User: Which surface of the bacterial DUF465 domain-containing protein does this 94-residue minibinder cover?

Target: MAEDVKHQLLETNEEYRELAVKHHTLDDRLRALEAKQHRSDEEYVEEVSLKKRKLHIKDRMESILRQ

Starting binder: SEEEEEERELKDAYMEVFSEVLKKIVEVHKKTGKLNPVDLAAIADSKLDDAMESVEEGEPMSLSELKAAIRSALESEYAENGYELDPEYEELLQ

Predicted complex (target, then binder):
Amino acid sequence: MAEDVKHQLLETNEEYRELAVKHHTLDDRLRALEAKQHRSDEEYVEEVSLKKRKLHIKDRMESILRQ
Amino acid sequence: SEEEEEERELKDAYMEVFSEVLKKIVEVHKKTGKLNPVDLAAIADSKLDDAMESVEEGEPMSLSELKAAIRSALESEYAENGYELDPEYEELLQ
């Protein structure tokens, strides 16, 4: 049921589709940073940014699902 | 509802300010080598959390209040290290 709604939104709701793409891109970058043995200070700052942006996108996507 | 849309727009604005502040922290550190950018990012992160919580508590911070909170905290951190706040922050946090 929830998966059917997500599939419908990906096909019919441009905002939801754009958010899903952004979420996936941020998640990929975050995984790459977390896999590094040593990270620069700049990479730690990027990690903070990516985690917050990913969370914000997830919250907006969940809000759309509840509509 | 109109209230839910207004809260969403405010949270989006918070995220925009936060993202620009982190970008500026990295840029300023690359140019000056001053202060630890991870520490400054943690400060901005704390203020964003406060702002997001204020919305959930029903007394949302304005965007100006978030900018002022971030500016004040960064000024304090710079001052503790013997520096004035880097002027690159002025336009962003006014």
């Amino acid at each position: 049921m929830a998966e059917d709604v997500k599939h419908q939104l990906l096909e019919t709701n441009e905002e939801y589709r754009e958010l899903a793409v952004k979420h996936h891109t941020l998640d990929d970058r975050l995984r790459a940073l977390e896999a590094k043995q040593h990270r620069s200070d700049e990479e730690y700052v990027e990690e903070v940014s990516l985690k917050k942006r990913k969370l914000h996108i997830k919250d907006r996507m969940e809000s759309i699902l509840r509509q | 509802s109109e209230e839910e849309e207004e809260e969403r727009e405010l949270k989006d604005a918070y995220m925009e300010v936060f993202s620009e502040v982190l970008k500026k922290i990295v840029e300023v550190h690359k140019k000056t080598g001053k202060l630890n950018p991870v520490d400054l990012a943690a400060i901005a992160d704390s203020k964003l959390d406060d702002a997001m919580e204020s919305v959930e508590e029903g007394e949302p911070m304005s965007l100006s209040e978030l900018k002022a909170a971030i500016r004040s905290a960064l000024e304090s951190e710079y001052a503790e290290n013997g520096y004035e706040l880097d002027p690159e922050y002025e336009e962003l946090l006014q």

Model: It covers a helical face running from acidic D41 and E42, through Y44, V45, V48 and S49, to a largely basic stretch of K52, R53, H56 and R60. The binder lays its first two helices against it. All structures and binding effects here are computed, and would need experiments to confirm them.

User: The first trial changes the binder's K to R at position 11, F to N at 18 and N to L at 36. F18 rests against target K52, while K11 and N36 graze target H56 and D41, respectively. What happens?

Model: Predicted binding is greatly reduced, and the variant has no reliable placement on the target. Losing the ring against the hydrocarbon part of target K52 is a plausible cause, though the mutations are not separated.

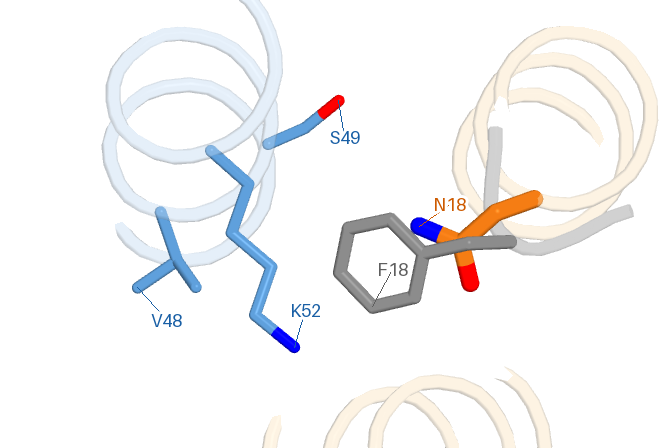
F to N at position 18 near target V48, S49 and K52, with the old side chain gray, the new orange and target residues blue. Only one of the repeated predictions is pictured each time, with dashes for its possible hydrogen bonds; a bond that most other predictions lack is treated as absent in the text.

User: What about M to I at position 15, F to L at 18 and A to L at 41? M15 lies against target K52, R53 and H56, F18 against K52, and A41 against V45.

Model: This is a far poorer predicted binder than the start, with no dependable bound structure. All three replacements are hydrophobic, which suggests that shape matters too.

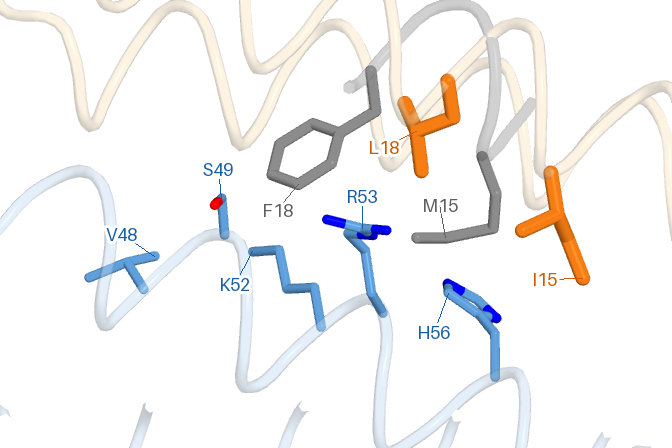
M to I at position 15 and F to L at 18, near target K52, R53 and H56.

User: And R to Q at position 8, L to M at 22 and A to V at 44? Binder R8 sits near target R60, L22 touches target V45 and S49, and binder A44 has no consistent partner.

Model: These are expected to help greatly, and all three enter the running best. Q8 lies against target R60, probably relieving repulsion between positive charges, and flexible M22 adds target V48 to its contacts. Binder V44 stays off the interface. Elsewhere, F18 reaches target S49 and H29 hydrogen bonds to target E42. No single mutation can take the credit.

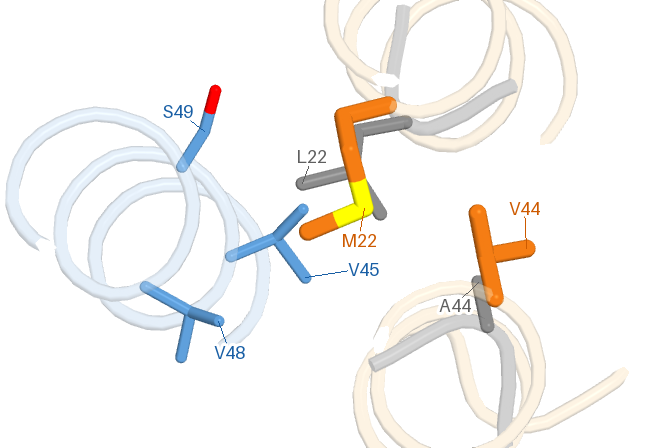
L to M at position 22 and A to V at 44, with target V45, V48 and S49.

User: From there, take F to H at position 18, P to V at 37 and D to E at 49. F18 touches target S49 and K52, P37 touches target D41, and binder D49 forms a salt bridge with K52.

Model: The set is predicted to destabilize the complex severely. H18 keeps only target K52, V37 adds target V45, and E49 preserves the bridge. However, binder D45 and L48 both lose K52, so a more polar ring and a longer acid may disturb the fit around that lysine.

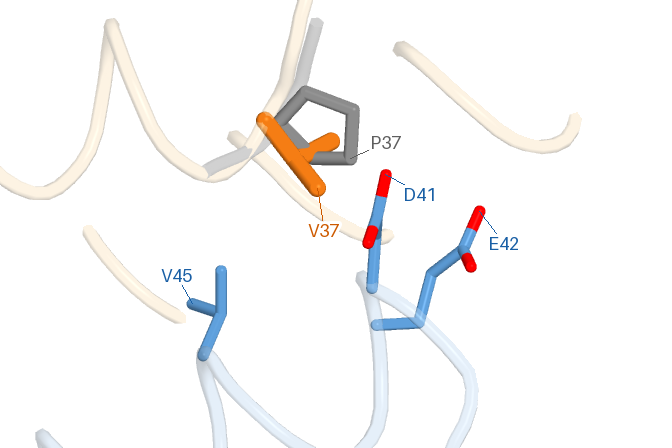
P to V at position 37, with target D41, E42 and V45.

User: How about Q to R at position 8, K to I at 11 and F to W at 18? The old residues meet target R60, H56 (lightly), and S49 and K52, respectively.

Model: Predicted binding is reduced. I11 still grazes target H56 and W18 gains target R53, but M15 loses R53 and M22 loses both target valines. The larger ring may crowd its neighbors, while R8 again puts positive charge beside target R60.

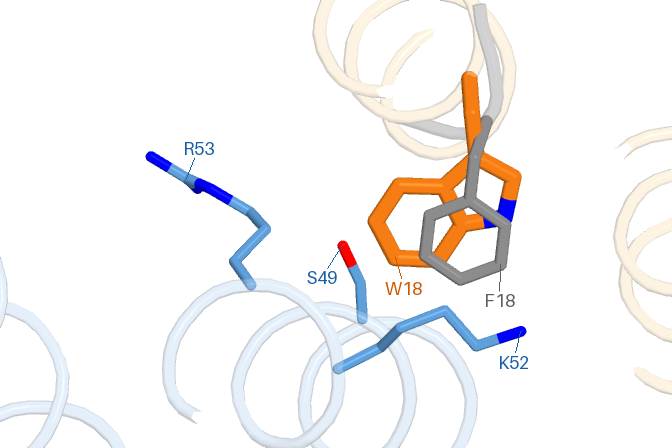
F to W at position 18, with target S49, K52 and R53.

User: Next come F to H at position 18, M to G at 22 and D to G at 49. F18 and M22 together cover target V45, V48, S49 and K52, and binder D49 pairs with K52.

Model: The variant is predicted to bind much worse, and its position on the target is uncertain. Glycine offers no side chain for packing or charge pairing, and it may also loosen both helices.

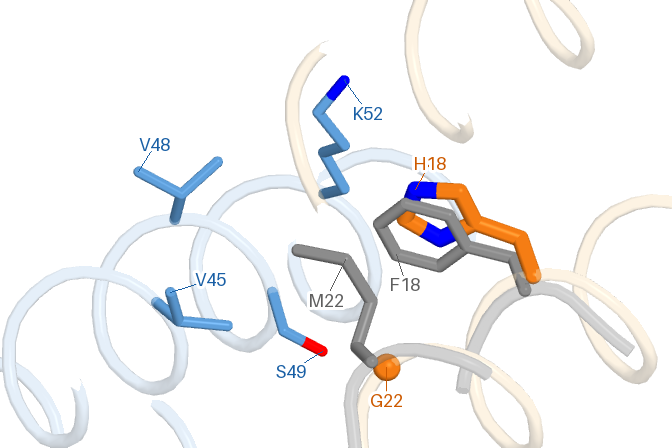
F to H at position 18 and M to G at 22, with target V45, V48, S49 and K52.

User: What follows from D to F at position 12, M to V at 15 and F to L at 18? D12 hydrogen bonds to target H56, while M15 and F18 span target S49, K52, R53 and H56.

Model: They are expected to hurt badly. F12 only brushes target L19 and H56, and V15 loses target K52. L18 keeps the old partners, but binder H29 loses its bond to target E42. Removing an acid from the basic patch while shortening its neighbor probably weakens the fit.

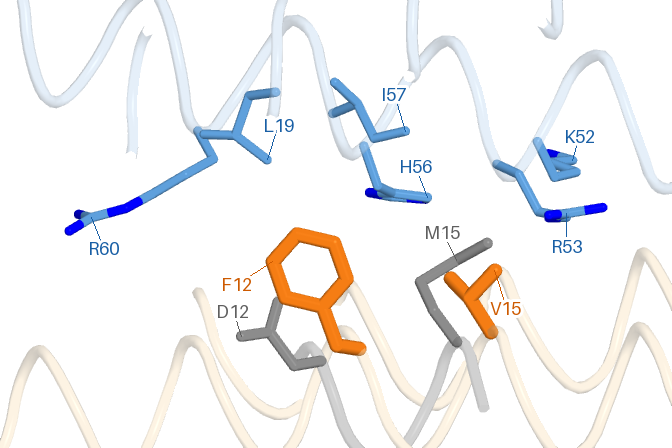
M to V at position 15 and D to F at 12, near target K52, H56 and R60.

User: Consider M to T at position 15, V to L at 38 and M to T at 52. M15 spans target K52, R53 and H56, V38 meets target D41 and Y44, and binder M52 grazes H56.

Model: This is a poorer predicted binder. T15 retains only target H56, L38 keeps the same partners, and binder T52 has no lasting contact. M22 also loses target V45. Threonine seems too short to replace methionine at 15.

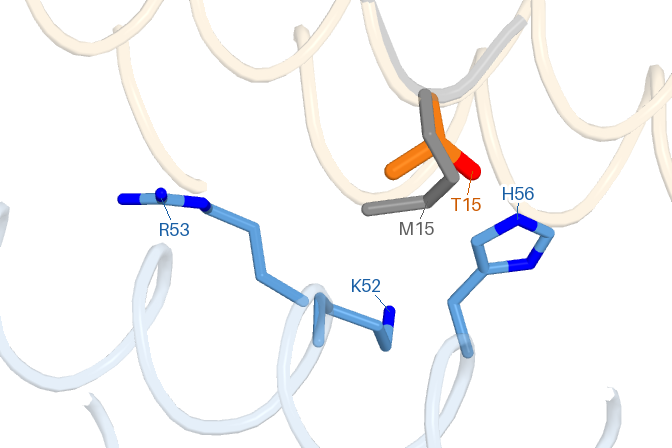
M to T at position 15, with target K52, R53 and H56.

User: What of S to I at position 19, K to R at 30 and S to K at 76? Binder S19 skims target R53, K30 leans on target E42, and S76 sits off the interface in helix 3.

Model: Predicted binding is improved, making this the running best. I19 settles against target R53, and R30 adds a salt bridge to target E42. Nonpolar packing along the target arginine and charge pairing could both contribute. K76 is carried along without a steady contact.

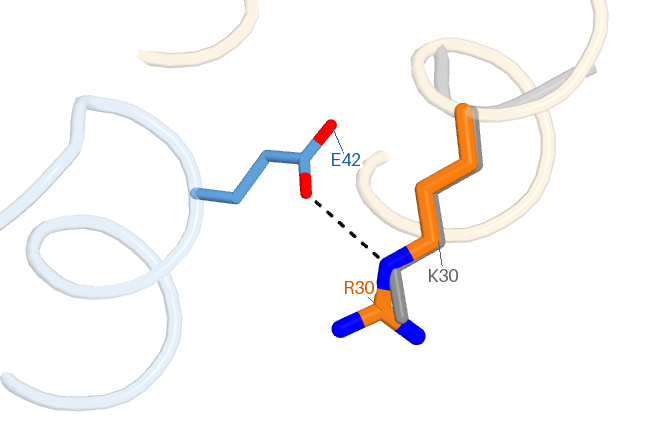
K to R at position 30, with target E42.

User: On that design, try Q to D at position 8, K to L at 11 and M to E at 15. Q8 touches target R60, K11 grazes target H56, and M15 covers target K52, R53 and H56.

Model: Predicted binding drops sharply, with no trustworthy arrangement of the complex. Acids might seem suited to a basic patch, but position 15 probably needs to make nonpolar contact with those side chains.

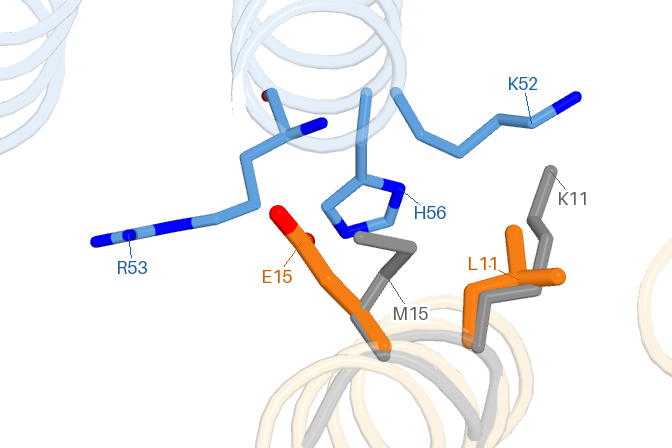
M to E at position 15 and K to L at 11, overlaid on the earlier pose beside target K52, R53 and H56.

User: And Q to F at position 8, M to I at 15 and H to Y at 29? Q8 and M15 have those same partners, and H29 hydrogen bonds to target E42.

Model: The combination is predicted to destabilize the complex strongly. F8 touches target H56 and R60, I15 holds only H56, and Y29 meets E42 without the hydrogen bond. Binder D12 loses its salt bridge to R60, and M22 loses target S49. Branched isoleucine may lack methionine's reach.

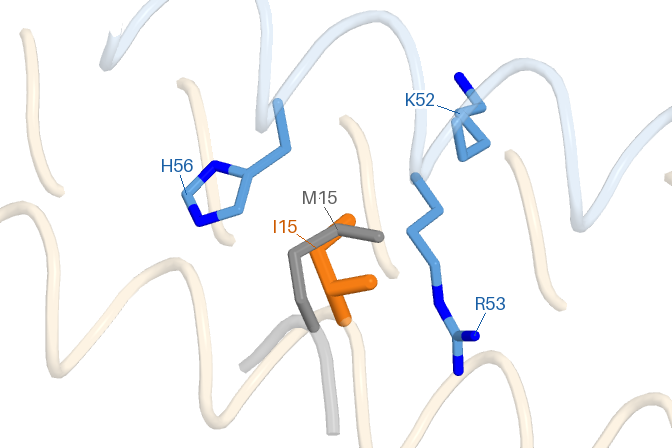
M to I at position 15, with target K52, R53 and H56.

User: Another trial has M to Y at position 15, I to L at 19 and M to S at 22. M15 covers target K52, R53 and H56, I19 shares R53, and M22 covers target V45, V48 and S49.

Model: It is predicted to bind far worse. Binder L19 adds target S49, but Y15 keeps only H56, S22 hardly reaches V45, and D12 loses its bridge to target R60. Thinner packing at both 15 and 22 is a likely explanation.

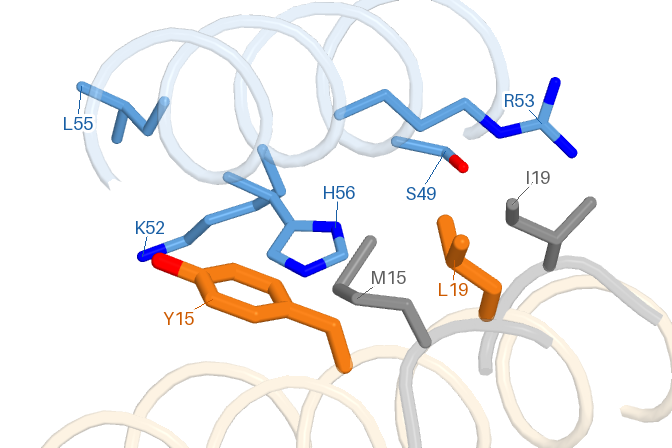
M to Y at position 15 and I to L at 19, near target S49, R53 and H56.

User: What about V to L at position 21, H to Y at 29 and A to K at 42? Only H29 has a regular partner, target E42.

Model: Predicted binding is essentially unchanged, so the running best stays. Y29 trades the hydrogen bond for packing against target E42, and binder K42 reaches target Y44. That bond may be dispensable, or the new contacts may offset its loss.

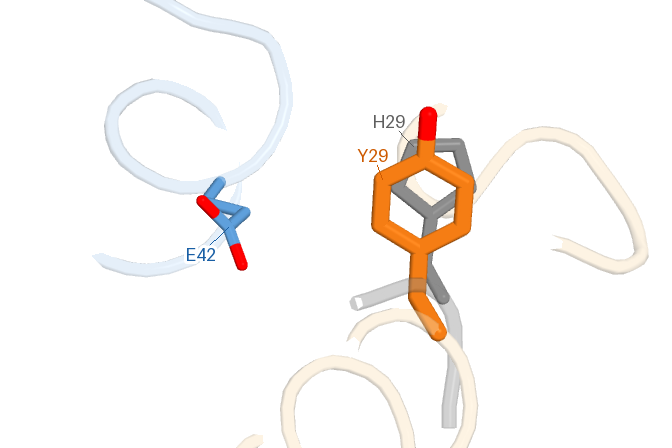
H to Y at position 29, with target E42.

User: Now take Q to S at position 8, M to S at 22 and A to H at 41. Q8 meets target R60, M22 covers target V45, V48 and S49, and binder A41 touches V45.

Model: The variant is predicted to bind about equally well and is not carried forward. S8 hydrogen bonds to target R60, S22 and H41 both bond to target S49, and H41 covers both valines. Binder E16 also gains a salt bridge to target R53, while I19 and D45 add packing against target S49 and K52. Histidine may fill the space methionine leaves, letting helix 2 take over from helix 1.

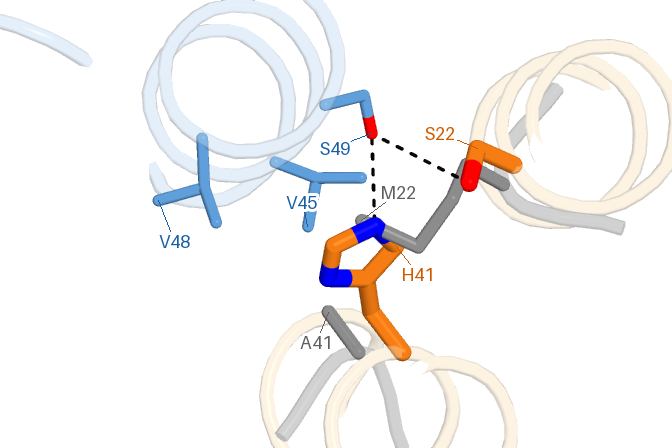
M to S at position 22 and A to H at 41, with target V45, V48 and S49.

User: How do E to A at position 6, V to L at 21 and E to A at 77 fare? None of the old residues consistently touches the target.

Model: They are expected to make little difference and are not kept. The replacements also stay off the interface, which probably explains why.

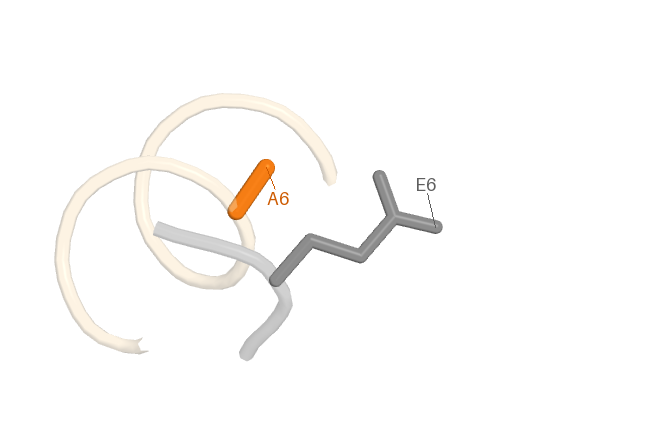
E to A at position 6, with no target residue close enough to draw.

User: And M to F at position 22, P to M at 37 and V to Y at 38? M22 covers target V45, V48 and S49, P37 skims target D41 and V45, and V38 meets target D41 and Y44.

Model: These mutations are expected to hurt. F22 keeps the same partners, M37 lies against target D41 and E42, and Y38 adds a hydrogen bond to D41. Yet binder V26 loses V45 and H29 loses its bond to E42, so the extra bulk may displace existing contacts.

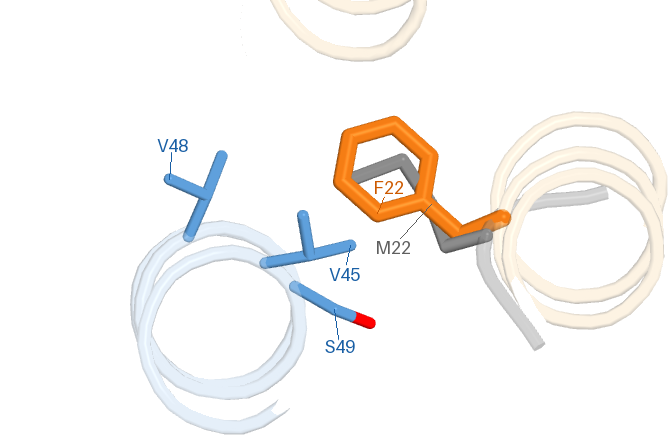
M to F at position 22, with target V45, V48 and S49.

User: What happens with F to A at position 18, M to R at 22 and R to A at 30? F18 and M22 cover target V45, V48, S49 and K52, and R30 pairs with target E42.

Model: This is a much poorer predicted binder, without a credible docked structure. It removes a ring and a charge partner and puts arginine opposite the target valines, any of which could be costly.

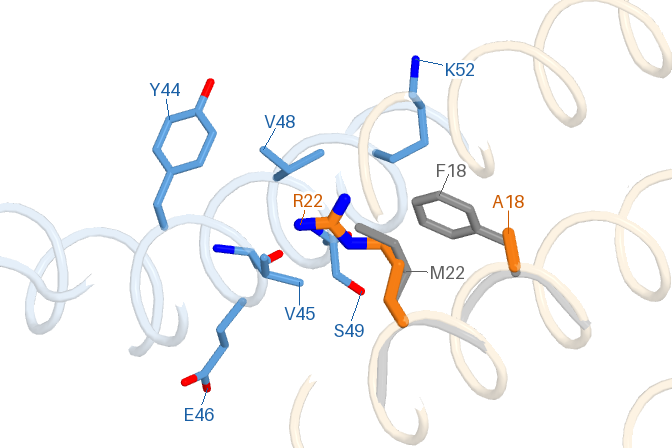
M to R at position 22 and F to A at 18, overlaid on the earlier pose near target V45, V48, S49 and K52.

User: Which design comes out best overall?

Model: The best predicted binder is: SEEEEEEQELKDAYMEVFIEVMKKIVEVHRKTGKLNPVDLAAIVDSKLDDAMESVEEGEPMSLSELKAAIRSALEKEYAENGYELDPEYEELLQ

It combines R to Q at position 8, S to I at 19, L to M at 22, K to R at 30, A to V at 44 and S to K at 76. It is predicted to bind far better than the start, with a confidently modelled interface.

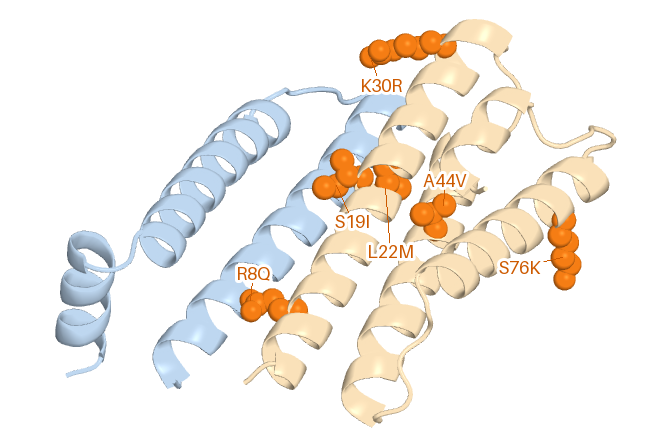
The whole final complex, with the target pale blue, the binder pale orange and side chains that differ from the start as orange spheres.

User: What does this target want from a binder?

Model: The predictions favor a nonpolar strip on helix 1: flexible M15 across target K52, R53 and H56, aromatic F18 against target S49 and K52, I19 on target R53, and M22 and V26 over the target valines. Every trial replacing M15 or F18 reduces predicted binding, though always alongside other mutations. Position 22 appears more adaptable, since serine is tolerated in a variant where binder H41 covers the valines. On helix 2, binder V38, A41 and L48 extend the packing.

Around that strip, they favor complementary charges: binder D12 with target R60, binder D45 and D49 with target K52, and binder R30 with target E42. A neutral polar residue suits position 8. They argue against positive charge facing target R60, against shortening, enlarging or charging the side chains at 15 and 18, and against adding bulk at 22, 37 and 38 together.